# An antibody Fv against a helical face of a rubrerythrin-domain protein

A single tyrosine was the only aromatic residue in the target site, a helical surface running from a pair of lysines, past exposed isoleucines, to a largely acidic patch. The target was a rubrerythrin diiron-binding domain-containing protein from an Aerophobetes bacterium, and the binder was an antibody Fv. All structures and binding effects described here were computed, and none was measured.

Target sequence: MTEKEKLLLALKSALDLEEDFIVKLVPIYQSLVRFSELSEKEKKYVENILSIMESDSVEHKRIVESLIKKIKMEEKDGYQEDAL

Starting design: VH: QVQLQQSDAELVKPGASVKISCKASGYDFNGLIMHWVKQKPEQGLEWIGYIFDNISRIKYNEKFKGKATLTADKSSSTAYMQLNSLTSEDSAVYFCKMHGTAYWGQGTTLTVSS VL: DIVMTQSQKFMSTSLGNRVSVTCKASQNVGYSVAWFQQKPGQSPKTLIYSASNRASGVPDRFTGSGSGTDFTLTINNVQSEDLAEYFCQQYYSYPFTFGGGTKLEIK

Predicted starting complex, target first:
């Protein structure tokens, strides 16, 4: 497996983690908060934090997708240090 | 009930800086996550950024990086936005808005006049 | 940046009618959409968050619906105090962005 292929696999794994957080984990944590014994003010505080964390994960996903596109458009074999 | 009281309107010259305040009252256990929004007549609303002081997090719209600086004073429940290097394009009404509430500040009108 | 498009800039209706304000996102934003009301000369007020959840103190006649790219604010039994401009906002992806607004007139 080329160094380029190894890097793309690592970035795909990172992308999958961000997608899993957005699609799977955020709804699970929202449900856990809803049915918890926390006060309504504490529930709102945690829900607000989850909202911000979701938006951050969307940004991370966008950055990783951009990196993957850039690497795939390069015609050189191997990778270069500090490619970004 | 949460109330957001902003500082008074400002009339300033190009190249100056201004610092707008937003004092939250009636807030209890909700950490201060304060958004800032710009509204120009006929141009709608633009999100500037937010500050979440509890975890030392500040997020800016890239358009406003270098223009706006967000700070907060937790002891007084007050958020601040400083706008630098003012031009006529910065003339607008600026609102603060606490995340997760129905209420906005009353707005602070900034007029940059040469 | 995600563009939020409100295709109707102006809408006119009569008291008691039902009106729907639409908002289209240029990309999937899940349920991370809020609706705001701004009456003439006033600051905005949050009506809806998470696409369909009413903010505290908002009358039941305001309802939000949609997910992904297509969102609707419905005002049932329109009242005279509903004279306002209505904005959608996505808070899914940075930078957060607003629709251009829809001005509701009541005859």
């Amino acid at each position: 497996m080329t160094e380029k292929e190894k890097l793309l696999l690592a970035l795909k794994s990172a992308l999958d983690l961000e997608e899993d957080f957005i699609v799977k984990l955020v709804p699970i944590y929202q449900s856990l908060v809803r049915f918890s014994e926390l006060s309504e003010k504490e529930k709102k505080y945690v829900e607000n934090i989850l909202s911000i964390m979701e938006s951050d994960s969307v940004e991370h996903k966008r950055i990783v997708e951009s990196l993957i596109k850039k690497i795939k458009m390069e015609e050189k074999d191997g990778y270069q240090e500090d490619a970004l | 009930q949460v109330q957001l009281q902003q500082s008074d309107a400002e009339l300033v010259k190009p190249g100056a800086s201004v610092k707008i305040s937003c004092k939250a009252s009636g807030y209890d256990f909700n950490g201060l996550i304060m958004h800032w929004v710009k509204q120009k007549p006929e141009q709608g609303l633009e999100w500037i950024g937010y500050i979440f002081d509890n975890i030392s997090r500040i997020k800016y719209n890239e358009k406003f990086k270098g223009k706006a600086t967000l700070t907060a004073d937790k002891s007084s429940s007050t958020a601040y936005m400083q706008l630098n290097s003012l031009t006529s394009e910065d003339s607008a009404v600026y609102f603060c808005k606490m995340h997760g509430t129905a209420y906005w500040g009353q707005g602070t009108t900034l007029t940059v006049s040469s | 940046d995600i563009v939020m498009t409100q295709s109707q800039k102006f809408m006119s209706t009569s008291l008691g009618n039902r009106v729907s304000v639409t908002c289209k996102a240029s990309q999937n934003v899940g349920y991370s959409v809020a609706w705001f009301q701004q009456k003439p000369g006033q600051s905005p007020k949050t009506l809806i968050y998470s696409a369909s959840n009413r903010a505290s103190g908002v009358p039941d006649r305001f309802t939000g619906s949609g997910s992904g790219t297509d969102f609707t604010l419905t005002i049932n039994n329109v009242q005279s105090e509903d004279l306002a401009e209505y904005f959608c906002q996505q808070y899914y992806s940075y930078p957060f962005t607003f629709g251009g607004g829809t001005k509701l007139e009541i005859k």

Numbering is sequential along each chain and follows no antibody scheme. Binder residues carry the prefix VH or VL, and unprefixed residues belong to the target. Each mutant was built on the running best and compared with it.

## The centre of the site and its charged edge

The first mutant combined VH Y50F, VH H99S, VL Y94N and VL F96L. Originally, VH Y50 lay against I52, VH H99 against N48 and VL F96 against S55, while VL Y94 covered S55, D56 and E59 and hydrogen-bonded to D56 and, through the backbone, R62. When these edits were applied, predicted binding went down sharply, and no reliable pose emerged. Shrinking so many central side chains probably removed too much contact surface.

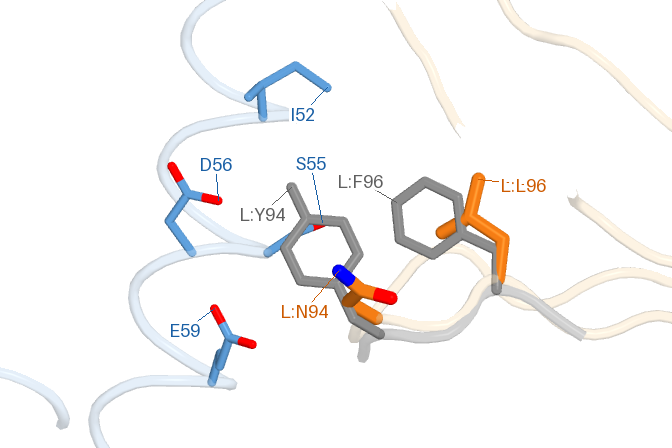
VL Y94N and VL F96L overlaid on the earlier pose near I52, S55, D56 and E59, with old side chains gray, new ones orange and target residues blue. Each close-up shows one of several predicted models, with close polar atoms joined by dashes; the description keeps to bonds found in a majority of the models.

Next came VH F29Y, VH G31L, VH K59H and VL S93R. VH F29 had no lasting contact, VH G31 grazed Y45, VH K59 formed a salt bridge with E59, and VL S93 hydrogen-bonded to R62. Relative to the running best, modelled binding deteriorated severely, leaving the placement uncertain. A mostly neutral histidine would weaken the salt bridge, and the new arginine could repel R62.

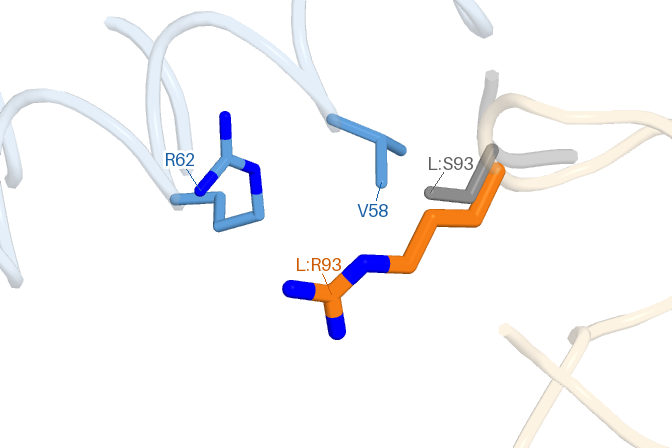
VL S93R beside V58 and R62.

VH N54G and VH R57K changed CDR-H2, where the asparagine brushed Y45 and the arginine paired with D56. With these edits, the predicted complex seemed more tightly bound, and the mutant became the running best. VH G54 made no stable contact, but VH K57 kept the salt bridge and also rested on I52, as did VH I33. Lysine may have suited this spot by offering both a charge and a flexible hydrocarbon stem, although the glycine could also have contributed.

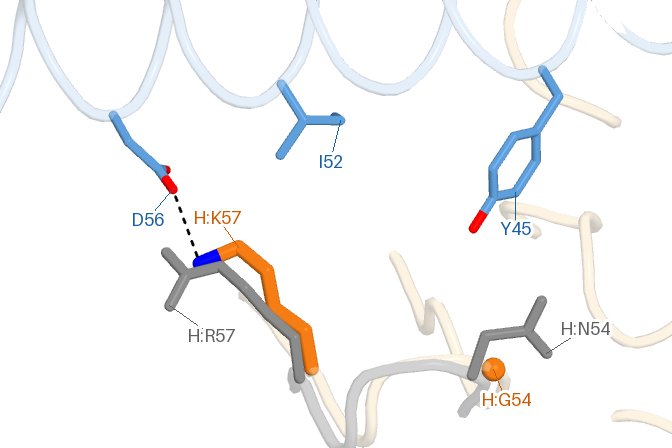
VH R57K and VH N54G with Y45, I52 and D56.

VH G31Y, VL V29A and VL G30L altered a glycine that skimmed Y45 and two residues without persistent target contacts. For this mutant, computed binding was about steady, and the running best stood. VH Y31 packed against K41 and Y45, and VL L30 lightly met I22 and E54, but a backbone hydrogen bond between VL Y92 and S55 disappeared. Gain and loss may have cancelled.

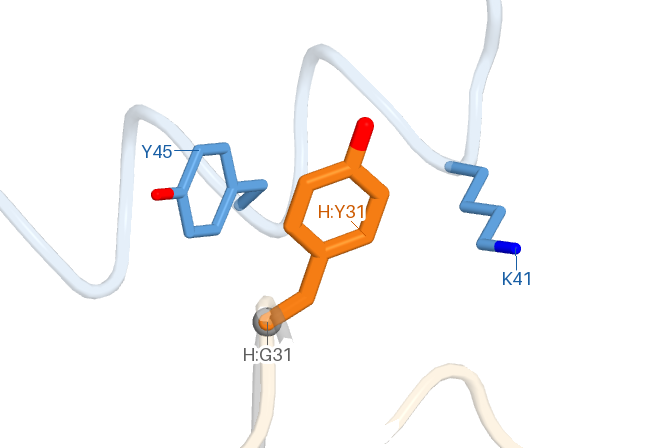
VH G31Y next to K41 and Y45.

## The CDR3 loops along the helix

VH G100V, VL Y91V and VL Y92L replaced residues with backbone hydrogen bonds, the glycine to K44 and both tyrosines to S55. VL Y92 also covered I22, E54 and V58. Where these edits were made, predicted affinity slipped. The bonds to S55 survived, but VL L92 no longer reached I22, VH V100 traded the K44 bond for packing on N48, and VL Y94 lost its bond to R62. Smaller side chains on VL and a branched one constraining the VH loop were both plausible causes.

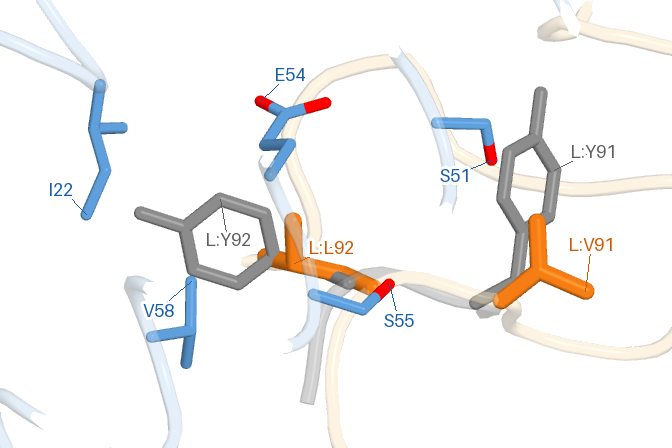
VL Y92L and VL Y91V among I22, S51, E54, S55 and V58.

VL S32G, VL Y92W and VL S93G changed that same tyrosine over I22, E54 and V58, along with the serines hydrogen-bonded to E54 and R62, respectively. The prediction was that they weakened binding greatly. VL W92 reproduced the tyrosine's contacts, whereas VL G32 lost touch with the target and VL G93 merely grazed V58. This pointed toward the missing hydroxyls, or the added flexibility of glycine, more than the larger ring.

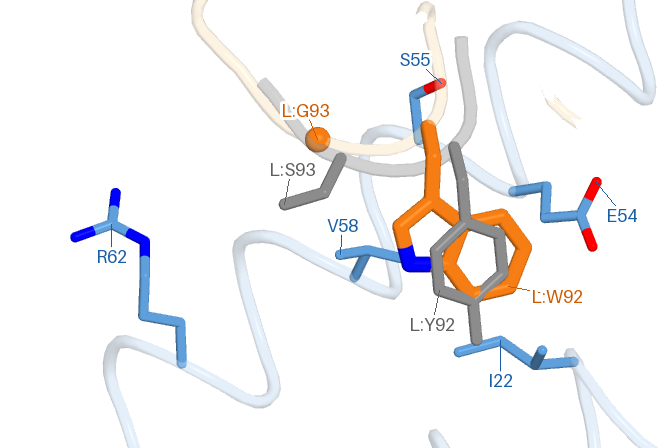
VL Y92W and VL S93G with I22, E54, S55, V58 and R62.

VH K57H, VH H99K and VL Y94K followed. VH K57 had engaged I52 and D56, VH H99 had packed on N48 and hydrogen-bonded to S51, and VL Y94 had spanned S55, D56, E59 and R62. Once these edits were applied, computed binding fell steeply, with no dependable pose. Even beside acidic residues, lysine was probably a poor substitute for a broad ring, and the existing salt bridge to D56 was also put at risk.

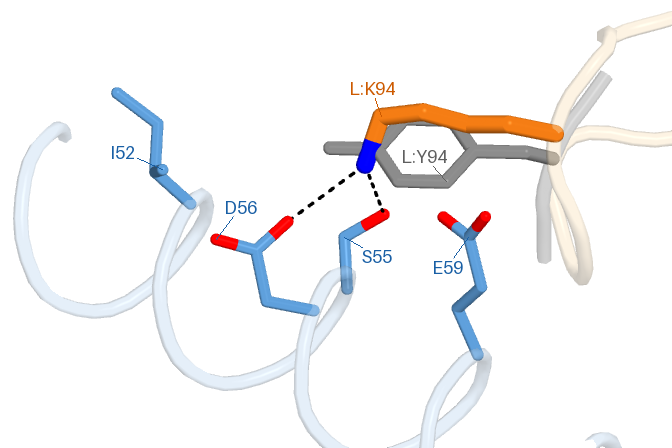
VL Y94K near I52, S55, D56 and E59.

VH F52L and VL Y92D removed the rings lying on I49 and on I22, E54 and V58, respectively. Against the running best, predicted binding deteriorated markedly, and the Fv could not be placed with confidence. Aspartate would cover the nonpolar residues poorly while bringing a like charge toward E54.

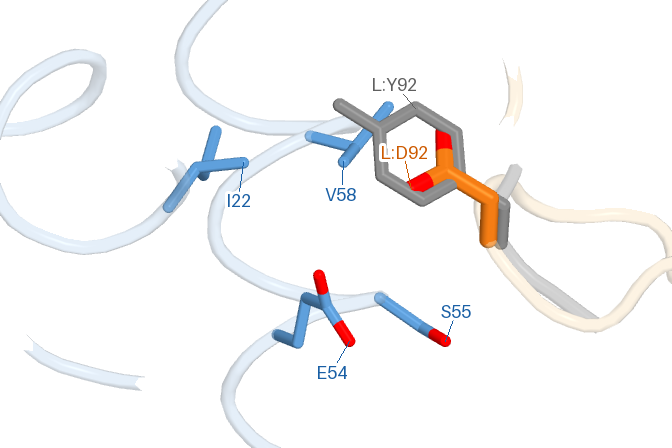
VL Y92D overlaid on the earlier pose, with I22, E54, S55 and V58.

Another mutant carried VH G31Y, VH L32A, VH G100L and VL V29A. VH G31 had only brushed Y45, VH G100 had bonded to K44 through the backbone, and the other two made no regular contact. With this set, the modelled complex seemed more tightly bound, and it became the running best. VH Y31 packed on K41 and Y45 and gained a backbone hydrogen bond to N48. VH L100 kept the K44 bond and leaned on E47, and framework residue VL Y49 now hydrogen-bonded to K44, although VL Y92 again lost its bond to S55.

VH G31Y and VL V29A had appeared together earlier without a net gain, so the difference probably involved VH L32A, VH G100L or the absence of VL G30L. Leucine, which branches farther from the backbone than valine, may have added surface without distorting the loop.

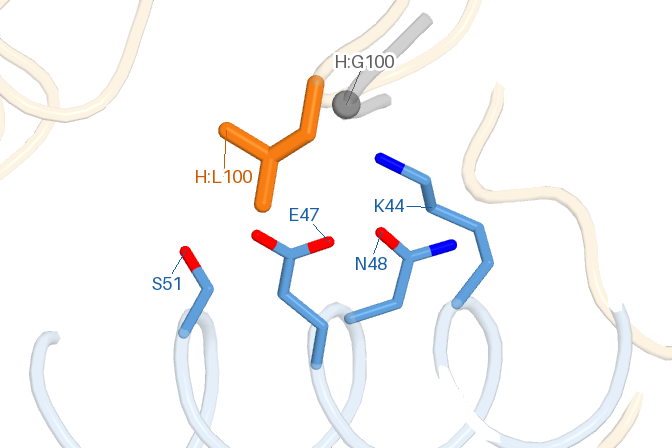
VH G100L with K44, E47, N48 and S51.

VL S93I and VL Y94D replaced the serine bonded to R62 and the tyrosine lying across S55, D56 and E59. For this pair, predicted binding was far lower, and no convincing pose was found. Isoleucine had no hydroxyl to offer R62, and aspartate would have faced the negative charges of D56 and E59.

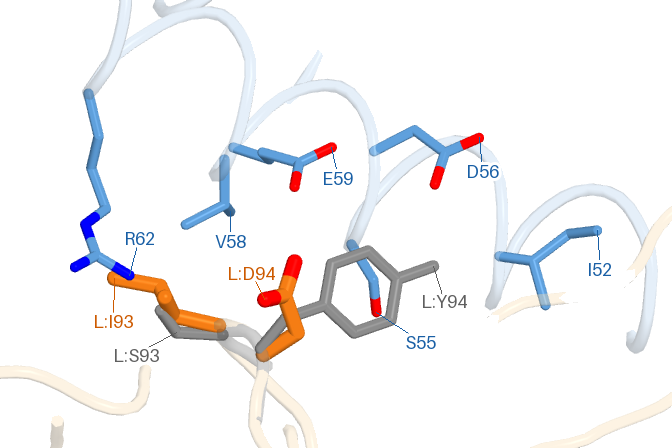
VL Y94D and VL S93I overlaid on the earlier pose, with I52, S55, D56, V58, E59 and R62.

## The VH loops around Y45 and N48

VH F29L, VH N30D and VH I33V all fell in CDR-H1. The phenylalanine had no settled target contact, the asparagine grazed Y45, and the isoleucine packed on N48. Where these edits were made, computed affinity climbed, and all three passed into the running best. VH V33 touched both N48 and I52, while contacts at the other two positions were unchanged. The smaller side chains may have let the loop sit closer, but no edit was tested alone.

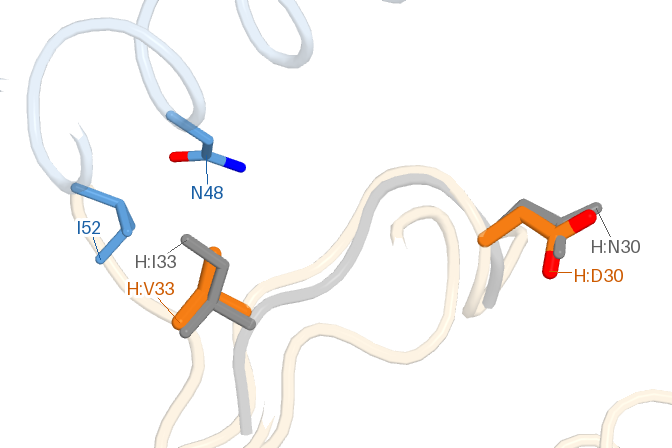
VH I33V and VH N30D, with N48 and I52.

VH Y27L, VH A32L, VH H99N and VL Y92D came next. VH Y27 and VH A32 lightly touched K44 and N48, respectively, VH H99 bonded to S51, and VL Y92 covered I22, E54 and V58. These edits were expected to weaken binding drastically, and the pose became uncertain. Aspartate near E54 was again a suspect, though the shorter VH N99 might also have failed to reach S51.

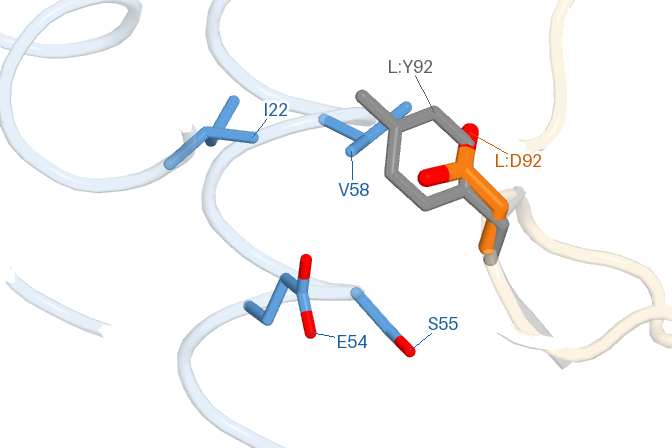
VL Y92D superimposed on the earlier pose beside I22, E54, S55 and V58.

VH G54R and VL F96I altered a glycine at the edge of Y45 and the ring resting on S55. When both were applied, modelled binding went down heavily, without a trustworthy pose. Arginine may have crowded a turn suited to glycine, or isoleucine may have left a gap over S55.

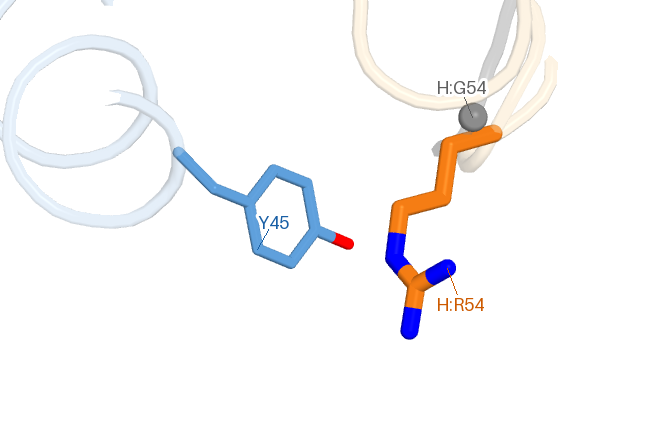
VH G54R overlaid on the earlier pose next to Y45.

## The surface from I52 to E59

VH L100V, VL Y91W and VL Y94F involved the leucine at K44 and E47, the tyrosine with a backbone bond to S55, and the tyrosine hydrogen-bonded to D56. Compared with the running best, predicted binding deteriorated greatly, and no pose was well supported. Phenylalanine lacked the hydroxyl that probably served D56, tryptophan added bulk, and valine at VH 100 had previously coincided with loss of the K44 bond.

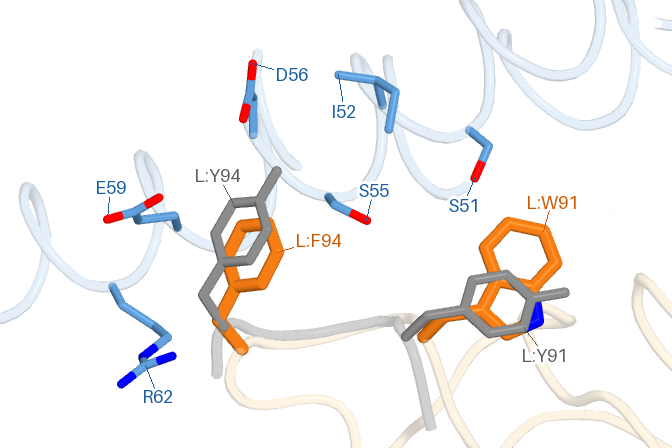
VL Y94F and VL Y91W with S51, I52, S55, D56, E59 and R62.

VH Y50V, VH K59Q and VL S32T changed the partners of I52, E59 and E54, respectively. With these edits, the computed complex seemed much more loosely bound, and its arrangement was unresolved. Valine probably fell short of I52, and neutral glutamine could not form the salt bridge.

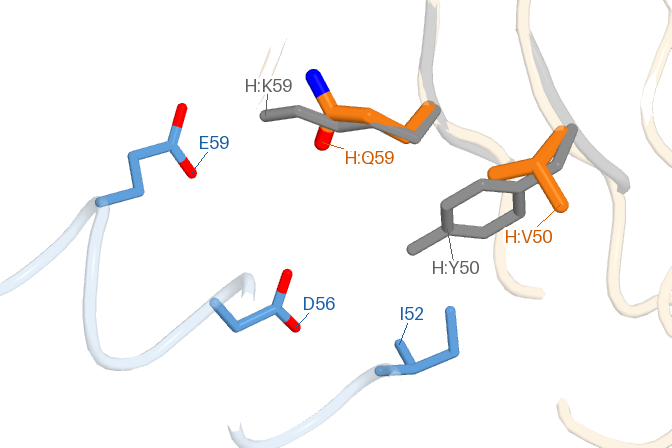
VH Y50V and VH K59Q overlaid on the earlier pose, with I52, D56 and E59.

VH D53A, VL G30L and VL N53T replaced residues that had no consistent contact with the target. For this mutant, predicted binding held roughly steady, and the edits were not retained. Only VL L30 reached the target, brushing I22 and E54, presumably too lightly to matter.

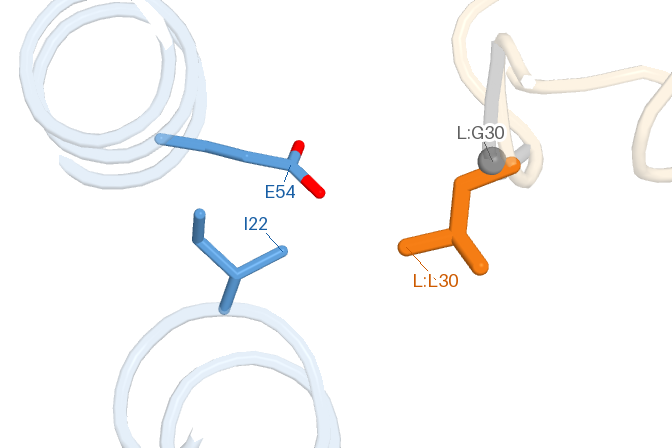
VL G30L near I22 and E54.

VL S32H and VL F96S changed the serine bonded to E54 and the phenylalanine on S55. Where these edits were made, modelled affinity slipped. VL H32 kept the hydrogen bond and packed on E54, but VL Y92 lost its packing on I22 and E54, and VL S96 no longer held contact with the target. The histidine may have displaced the neighbouring tyrosine while the serine left a hollow.

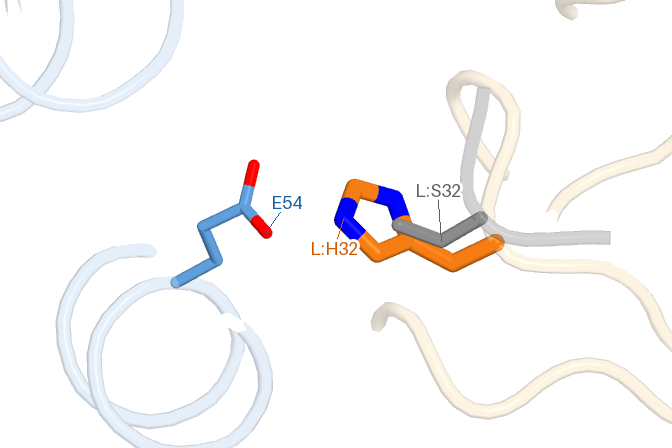
VL S32H beside E54.

VH Y50W and VH K57I replaced residues that both lay on I52, the lysine also pairing with D56. The prediction was that they weakened binding substantially, and no credible pose remained. Isoleucine could not sustain the salt bridge, and tryptophan may have been too large for the space.

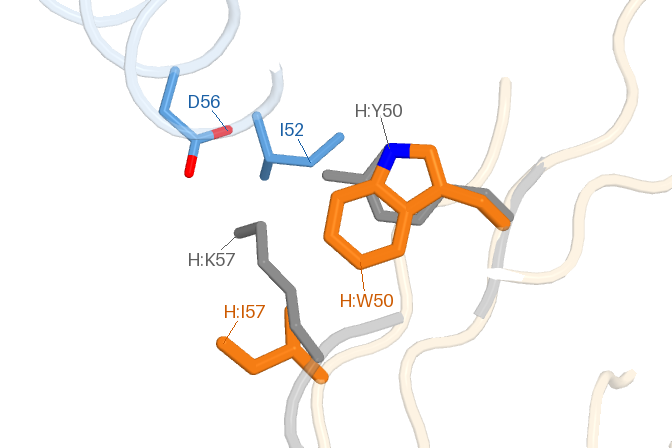
VH K57I and VH Y50W overlaid on the earlier pose, with I52 and D56.

## The interface as a whole

The best design carried VH F29L, VH N30D, VH G31Y, VH L32A, VH I33V, VH N54G, VH R57K, VH G100L and VL V29A. It was predicted to bind far better than the starting Fv, with a confidently modelled interface.

Final design: VH: QVQLQQSDAELVKPGASVKISCKASGYDLDYAVMHWVKQKPEQGLEWIGYIFDGISKIKYNEKFKGKATLTADKSSSTAYMQLNSLTSEDSAVYFCKMHLTAYWGQGTTLTVSS VL: DIVMTQSQKFMSTSLGNRVSVTCKASQNAGYSVAWFQQKPGQSPKTLIYSASNRASGVPDRFTGSGSGTDFTLTINNVQSEDLAEYFCQQYYSYPFTFGGGTKLEIK

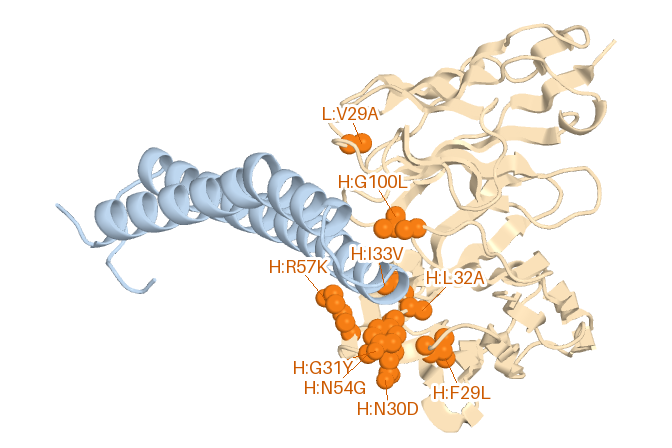
The whole final complex, with the target pale blue, the binder pale orange and side chains that differ from the start as orange spheres.

Because edits always came in groups, preferences at single positions remained inferences. At the lysine-bearing end of the site, the predictions favoured VH Y31 against K41 and Y45, VH L100 at K44 and E47, and VL Y49 bonded to K44. In the middle, they favoured compact VH V33 beside the rings of VH Y50 and VH F52, together covering Y45, N48, I49 and I52, with VH H99 bonded to S51. The acidic patch was best matched by VH K57 and VH K59 opposite D56 and E59, hydroxyls from VL S32 and VL Y94 for E54 and D56, and a backbone bond from VL Y91 to S55. Aromatic cover came from VL Y92 over I22, E54 and V58, and from VL Y94 and VL F96 over S55.

The predictions disfavoured mutants that placed aspartate at VL 92 or VL 94, removed the positive charge at VH 57 or VH 59, put valine at VH 100, or replaced VH Y50, VH H99, VL S32, VL S93, VL Y94 or VL F96, even with similar residues.